Scientist: The target is the PTS galactitol transporter subunit IIB from the Terrabacteria group, possibly just one domain of it.

Target sequence: MKKVLIICGTGVATSTVVAAKVRDHLAEKGIGATVAQGKVMDLVGGDVDADLIVATTDVPASVTVPVIRALPLLTGMGQDEVLDEISRALS

Starting binder: SNPFEGLSEEQLRRVLDRLHKTLKILKKHAPDDKRIKRAMRIVKKARKPGASKKEKRRAIYEILRLIV

This is the structural model for those sequences.
């Protein structure tokens, strides 16, 4: 089962909103994946236990896991395109 | 680059409307968070009639800086 890690810079509330949008979209598409929330600092410390990172903020250049920028999930501009990109990355 | 600079006034209004909905949800999760409270004040001001495109763009940037 694929694992998605949600990374936001400011706090748990923002990552919770993003995680809910991602979970709802994956459920609508019938894609089984786990969605976890993390901090940017978790990415600095070594191995990242995820198949995809969805982030509203910059992530360290050392990250080797695919990263999708998710600002459109907060603004609504380009939201559907970002959600489609996420589901494609997990399929 | 600046993804909001080329947006029409209607597009900027839609972004502010979406951010307002997002902020209501964030406020439920963290009701005492000063950044969320400040972002809510900013979005409400920018959504008032008469706010210019420039004011709307500035508000969007300030809100995103507070919540991302």
């Amino acid at each position: 089962m694929k694992k998605v890690l949600i990374i936001c810079g400011t706090g748990v509330a923002t990552s919770t909103v993003v995680a809910a949008k991602v979970r709802d979209h994956l459920a609508e598409k019938g894609i089984g994946a786990t969605v976890a929330q993390g901090k940017v600092m978790d990415l600095v410390g070594g191995d990242v236990d995820a198949d995809l990172i969805v982030a509203t903020t910059d992530v360290p250049a050392s990250v080797t896991v695919p990263v999708i920028r998710a600002l459109p999930l907060l603004t609504g501009m380009g939201q559907d395109e970002v959600l489609d990109e996420i589901s494609r990355a997990l399929s | 680059s600046n993804p909001f600079e080329g947006l029409s006034e209607e597009q900027l209004r839609r972004v502010l409307d979406r951010l307002h909905k997002t902020l209501k949800i964030l406020k439920k999760h963290a009701p005492d968070d000063k950044r969320i409270k400040r972002a809510m004040r900013i979005v409400k001001k920018a959504r008032k009639p008469g706010a210019s495109k420039k004011e709307k763009r500035r508000a969007i940037y300030e809100i995103l800086r507070l919540i991302v």

Colleague: Every structure and outcome here is a computed prediction, with nothing measured at the bench.

Scientist: The first candidate is V68A. Val68 ends the binder, resting on the target's Thr56 and hydrogen bonding through its backbone to Gly9, Thr10 and Thr56. What happens?

Colleague: It scores above the starting design and becomes the incumbent. Ala68 keeps the Gly9 and Thr10 bonds, adds to those with Thr10 and leaves Thr56, while the binder's Ile67 comes off target Leu74. A smaller side chain probably lets the terminus settle against the loop around Thr10.

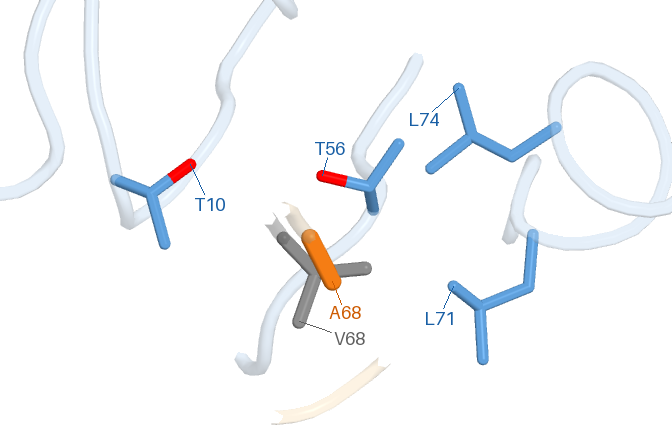
V68A near target Thr10 and Thr56, with the old side chain gray, the new one orange and target residues blue. Throughout, dashed lines are the polar contacts of just the one model drawn; the text goes by what most predictions agree on, which may be fewer bonds.

Scientist: What about L19R with L66I? Leu19, in the binder's first helix, lies against target Thr75, while Leu66, in the third, grazes Thr10.

Colleague: The candidate is predicted to bind far more weakly, and the model finds no reliable placement for it. Putting a charge where leucine meets the target could be costly, but the edits can't be separated.

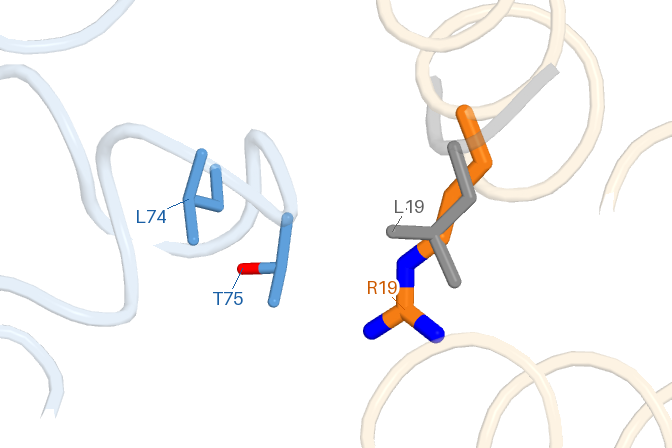
L19R beside target Leu74 and Thr75.

Scientist: Suppose L19F comes with I67P. Leu19 touches target Thr75, and Ile67, in the third helix, makes backbone hydrogen bonds to Thr10 and Thr14.

Colleague: The modelled interface deteriorates sharply, leaving the binder's position uncertain. Proline lacks an amide hydrogen and could distort the helix end, while phenylalanine may crowd its neighbors. Either could be responsible.

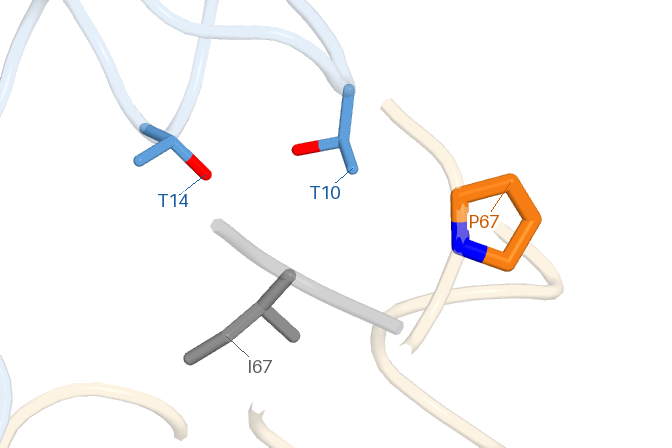
I67P overlaid on the incumbent's pose, with target Thr10 and Thr14.

Scientist: How about L7Y and R18Q? The binder's Leu7 reaches target Met77 from the opening loop, and Arg18, in the first helix, leans on Thr75 and Gly76.

Colleague: They score about level with the incumbent, which stays. Tyr7 still meets Met77, and Gln18 keeps Thr75 but loses Gly76. The binder's Gln11 picks up Met77 as Phe4 lets go, so this edge seems able to trade contacts.

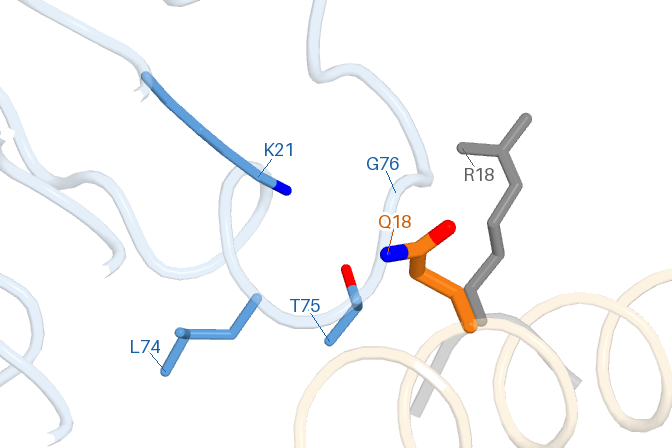
R18Q among target Lys21, Leu74, Thr75 and Gly76.

Scientist: And V15A? Val15, in the first helix, sits against the target's Thr75 and Met77.

Colleague: That is a much poorer predicted binder. Ala15 retains Met77 but no longer reaches Thr75. Valine's branched side chain probably fills space between them that a lone methyl group cannot.

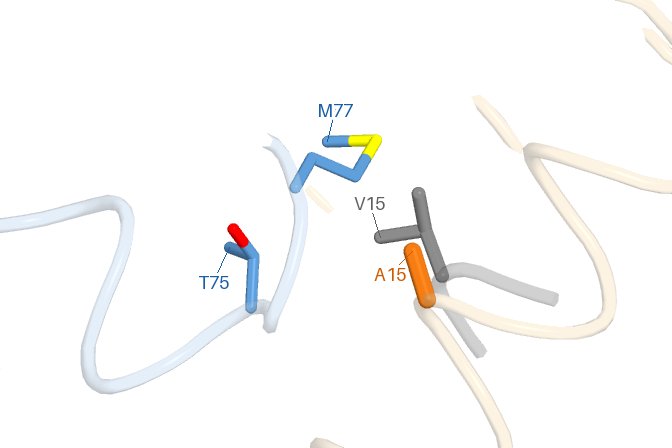
V15A next to target Thr75 and Met77.

Scientist: What does I67S do? Ile67 has those backbone bonds to target Thr10 and Thr14.

Colleague: It is expected to reduce affinity greatly, and no dependable binding geometry emerges. Serine can make the same backbone bonds, so the contacts don't explain this. Isoleucine's shape may hold the helix end in position.

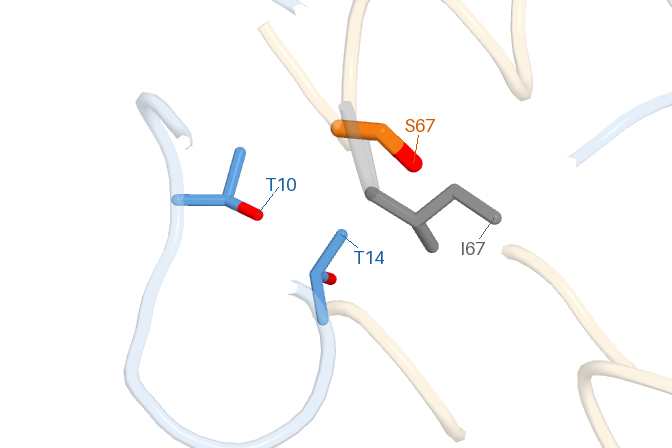
I67S superimposed on the incumbent's pose, near target Thr10 and Thr14.

Scientist: Take R18E with I36K. Arg18 rests on target Thr75 and Gly76, and Ile36, in the second helix, just brushes Ala13.

Colleague: This scores below the incumbent. Glu18 keeps both contacts and forms a salt bridge with the target's Lys21, while Lys36 only skims Thr10, Ala13 and Thr14. Lysine may be shielded from water with no compensating charge, or the salt bridge may be worth little.

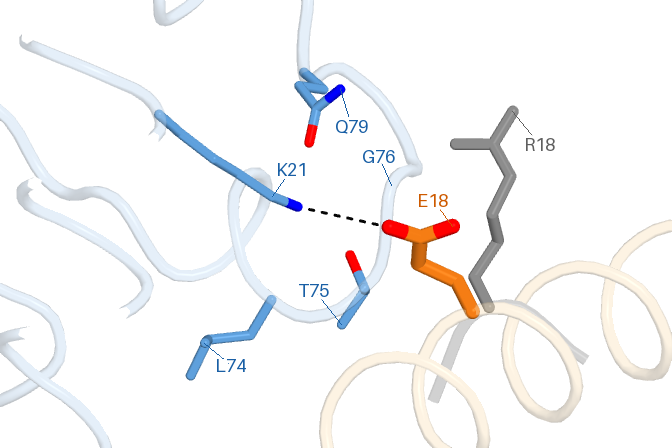
R18E with target Lys21, Thr75, Gly76 and Gln79.

Scientist: How do L19I and A68G fare? Leu19 contacts target Thr75, and Ala68 bonds through its backbone to Gly9 and Thr10.

Colleague: Predicted binding is much weaker. Ile19 still touches Thr75, and the binder's Thr22 and Ile67 both gain packing against Leu74. Gly68 keeps Gly9 but exchanges Thr10 for Thr56. Glycine may loosen the terminus, though branching near the backbone at position 19 could also disturb the helix.

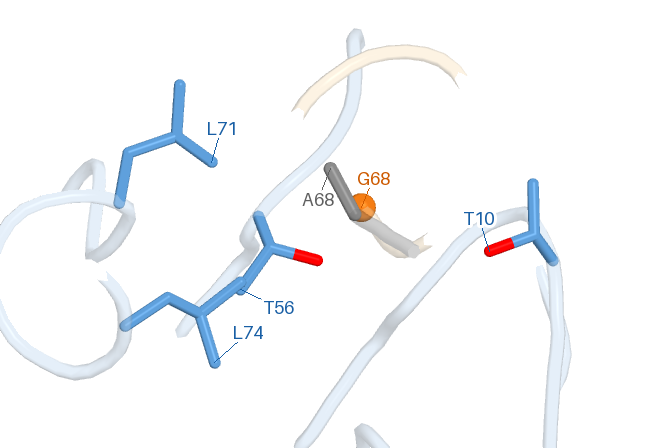
A68G near target Thr10, Thr56 and Leu74.

Scientist: What of F4H with A68Y? In the incumbent, the opening loop's Phe4 lies on target Met77, and Ala68 holds Gly9 and Thr10.

Colleague: The pair scores far below the incumbent, without a trustworthy pose. Tyrosine may be too bulky for the terminal site, and histidine is a more polar partner for methionine. Neither edit can be blamed alone.

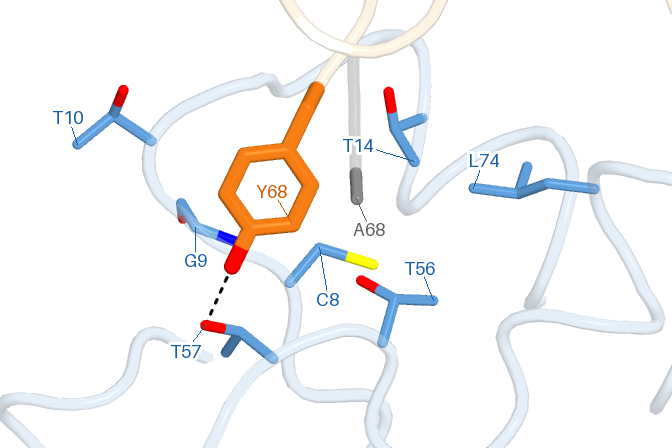
A68Y amid target Cys8, Gly9, Thr10, Thr14 and Thr56.

Scientist: Consider T22Y and L26K, both in the first helix. Thr22 hydrogen bonds to the backbone of target Leu74, and Leu26 covers Ala13, Thr14 and Val17.

Colleague: They make a far poorer predicted binder, one the model cannot place with confidence. Lysine would bring charge onto a largely nonpolar patch, and tyrosine may not fit where threonine does.

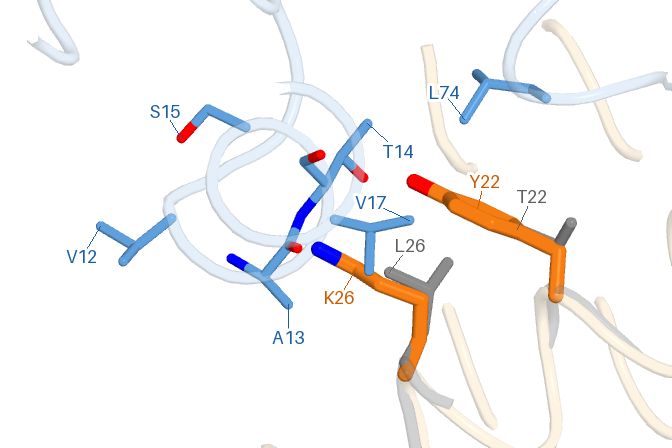
L26K and T22Y laid onto the incumbent's pose, with target Ala13, Thr14, Val17 and Leu74.

Scientist: And I67M, again at the residue whose backbone bonds to target Thr10 and Thr14?

Colleague: The modelled interface deteriorates badly, with no settled pose. Methionine is hydrophobic and similar in size, so those properties seem insufficient. Together with serine, it suggests that isoleucine's branched shape matters.

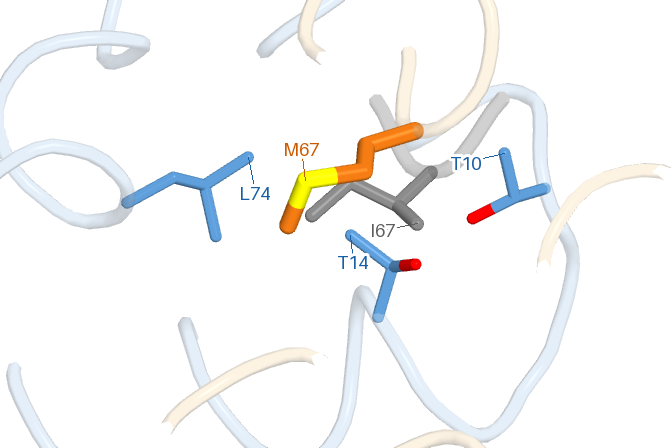
I67M beside target Thr10, Thr14 and Leu74.

Scientist: What about L7I with L66V? Leu7 touches target Met77, and Leu66 has only glancing contact with Thr10.

Colleague: The combination is expected to reduce affinity. Ile7 keeps Met77, Val66 gains a backbone hydrogen bond to Thr10, and Ile67 regains Leu74. Those contacts don't account for the decline, though valine is generally less comfortable in a helix than leucine.

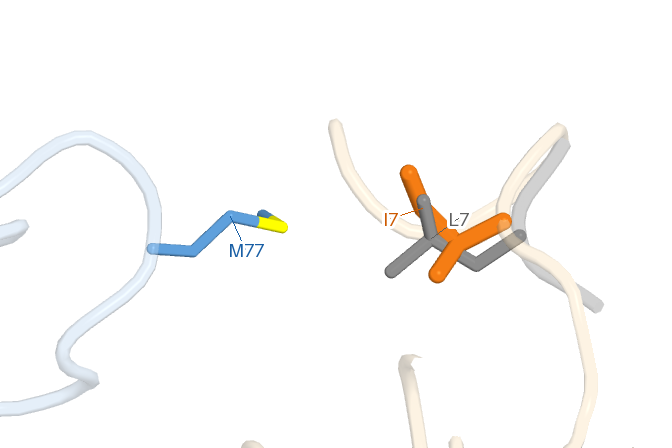
L7I against target Met77.

Scientist: Then T22V with I36Y? Thr22 bonds to the backbone of target Leu74, and Ile36 hardly reaches Ala13.

Colleague: This candidate is predicted to bind more tightly, so both edits enter the incumbent. Val22 loses the hydrogen bond and only grazes Leu74, while Tyr36 packs against Ala13. The binder's Arg35 gains Thr10, although Leu19 leaves Thr75 and Leu26 leaves Val17. The larger ring may cover the target better, and valine may suit nonpolar Leu74, but the credit can't be divided.

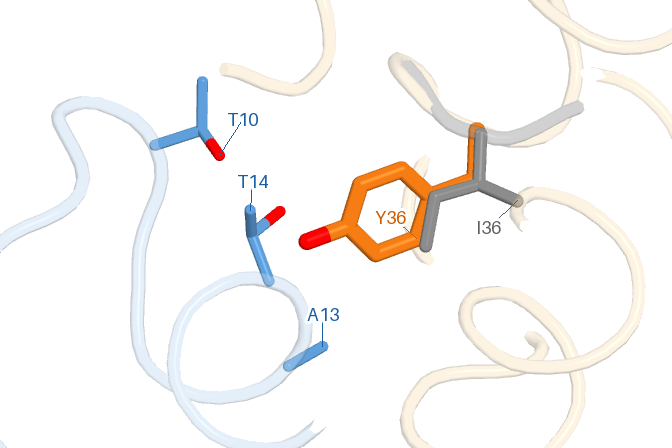
I36Y near target Thr10, Ala13 and Thr14.

Scientist: How do L26I and I67Y compare? Leu26 now lies on target Ala13 and Thr14, and Ile67 keeps its backbone bonds to Thr10 and Thr14.

Colleague: They score well below the incumbent, and the binding arrangement is unresolved. Since other replacements for Ile67 fail on their own, tyrosine is the likelier cause, though Ile26 may contribute.

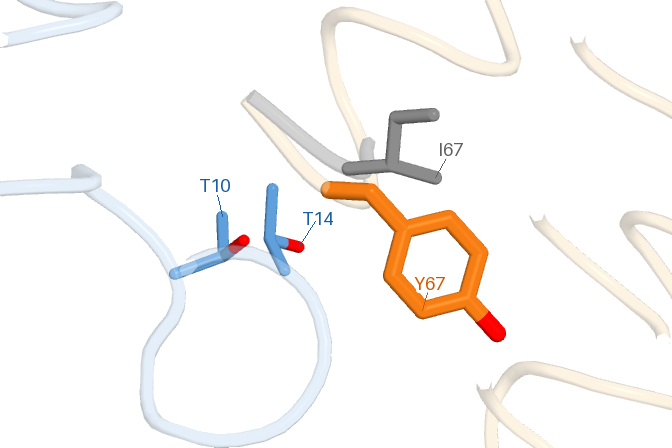
I67Y alongside target Thr10 and Thr14.

Scientist: What if A68V restores the original terminus? Ala68 is bonded to target Gly9 and Thr10.

Colleague: Binding is predicted to weaken, so alanine stays. Val68 regains Thr56 and keeps a backbone bond to Thr10, but loses Gly9. With alanine ahead of valine in both backgrounds, a close backbone fit seems worth more than packing on Thr56.

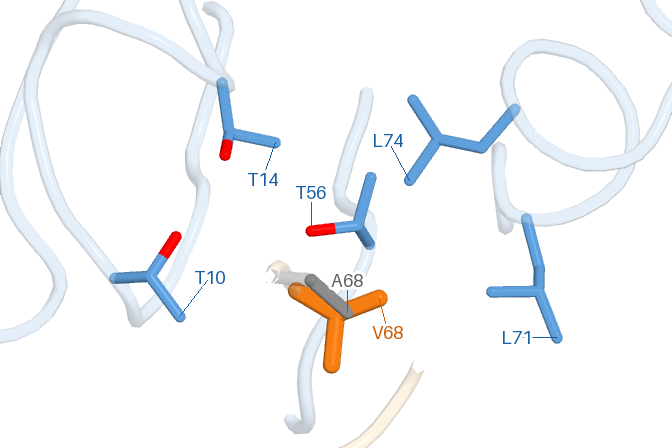
A68V with target Thr10, Thr14 and Thr56.

Scientist: Take R18S and H29I, both in the first helix. Arg18 now rests on target Thr75 and Gly76, hydrogen bonds to Gln79 and sits near the like-charged Lys21. His29 touches Ala13 and Thr16.

Colleague: The modelled interface improves, making this the incumbent. Ser18 hydrogen bonds to the backbone of Leu74, Thr75 and Gly76 and still touches Thr75. Ile29 keeps histidine's partners, while the binder's Leu19 gains Leu74 and Leu26 recovers Val17. Charge relief alone is a doubtful explanation, since the glutamine and glutamate candidates bring no gain. Serine's short reach to the backbone may help, as may the more hydrophobic Ile29.

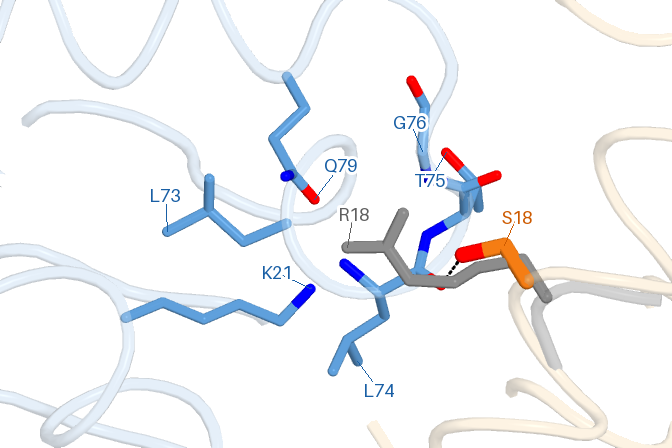
R18S among target Lys21, Leu74, Thr75, Gly76 and Gln79.

Scientist: And P3M with L26M? Pro3, in the opening loop, has no lasting target contact, while Leu26 spans Ala13, Thr14 and Val17.

Colleague: Expected affinity is essentially unchanged, and neither edit is kept. Met3 brushes Leu71, and Met26 retains leucine's partners. The binder's Val22 shifts from Leu74 to Val17, and Tyr36 adds packing on Thr10 and a bond to the Thr14 backbone. The patch apparently accepts another flexible hydrophobic side chain.

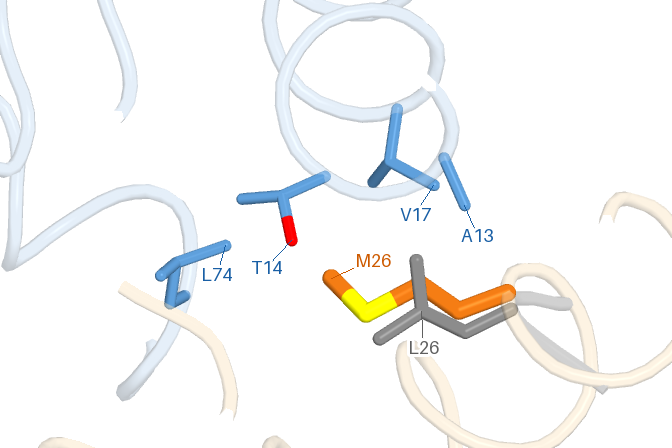
L26M over target Ala13, Thr14 and Val17.

Scientist: Which design comes out best overall?

Colleague: The incumbent with R18S, T22V, H29I, I36Y and V68A. It scores far above the starting design, and its predicted interface is confident.

Final binder: SNPFEGLSEEQLRRVLDSLHKVLKILKKIAPDDKRYKRAMRIVKKARKPGASKKEKRRAIYEILRLIA

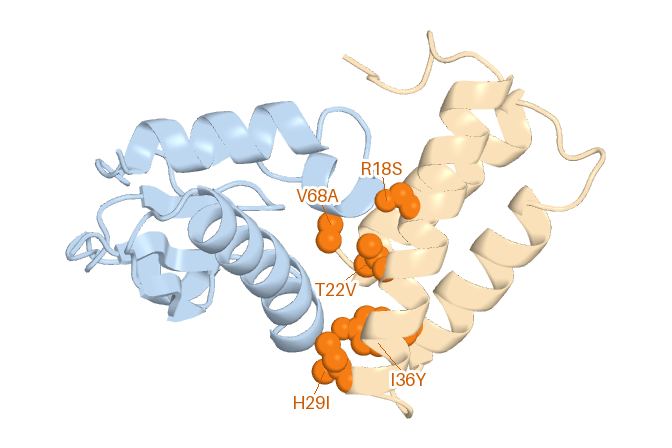
The final complex, with the target pale blue, the binder pale orange and side chains that differ from the start as orange spheres.

Scientist: So what does this target want from a binder?

Colleague: The predictions favor a mostly nonpolar face with well-placed backbone hydrogen bonds. At the target's Gly9, Thr10 and Thr14, they favor the binder's Ile67 followed by a small Ala68, with Arg35 also bonding to Thr10.

Around the target's Leu74 to Met77, they favor Val15 for packing, a small hydrogen-bonding Ser18, and hydrophobic Leu19 and Val22, supported by Phe4, Leu7 and Leu64. Over the target's helix from Ala13 to Val17, they favor Ile25, leucine or methionine at 26, Ile29 and aromatic Tyr36. The edits at 18, 22, 29 and 36 come in pairs, so their individual value is uncertain.

The clearest things to avoid are replacing Ile67, shrinking Val15 and returning to valine at 68. Paired edits also caution against glycine or tyrosine at 68, a large ring at 22, and positive charge at 19, 26 or 36. An added salt bridge or hydrogen bond does not by itself make a better predicted binder.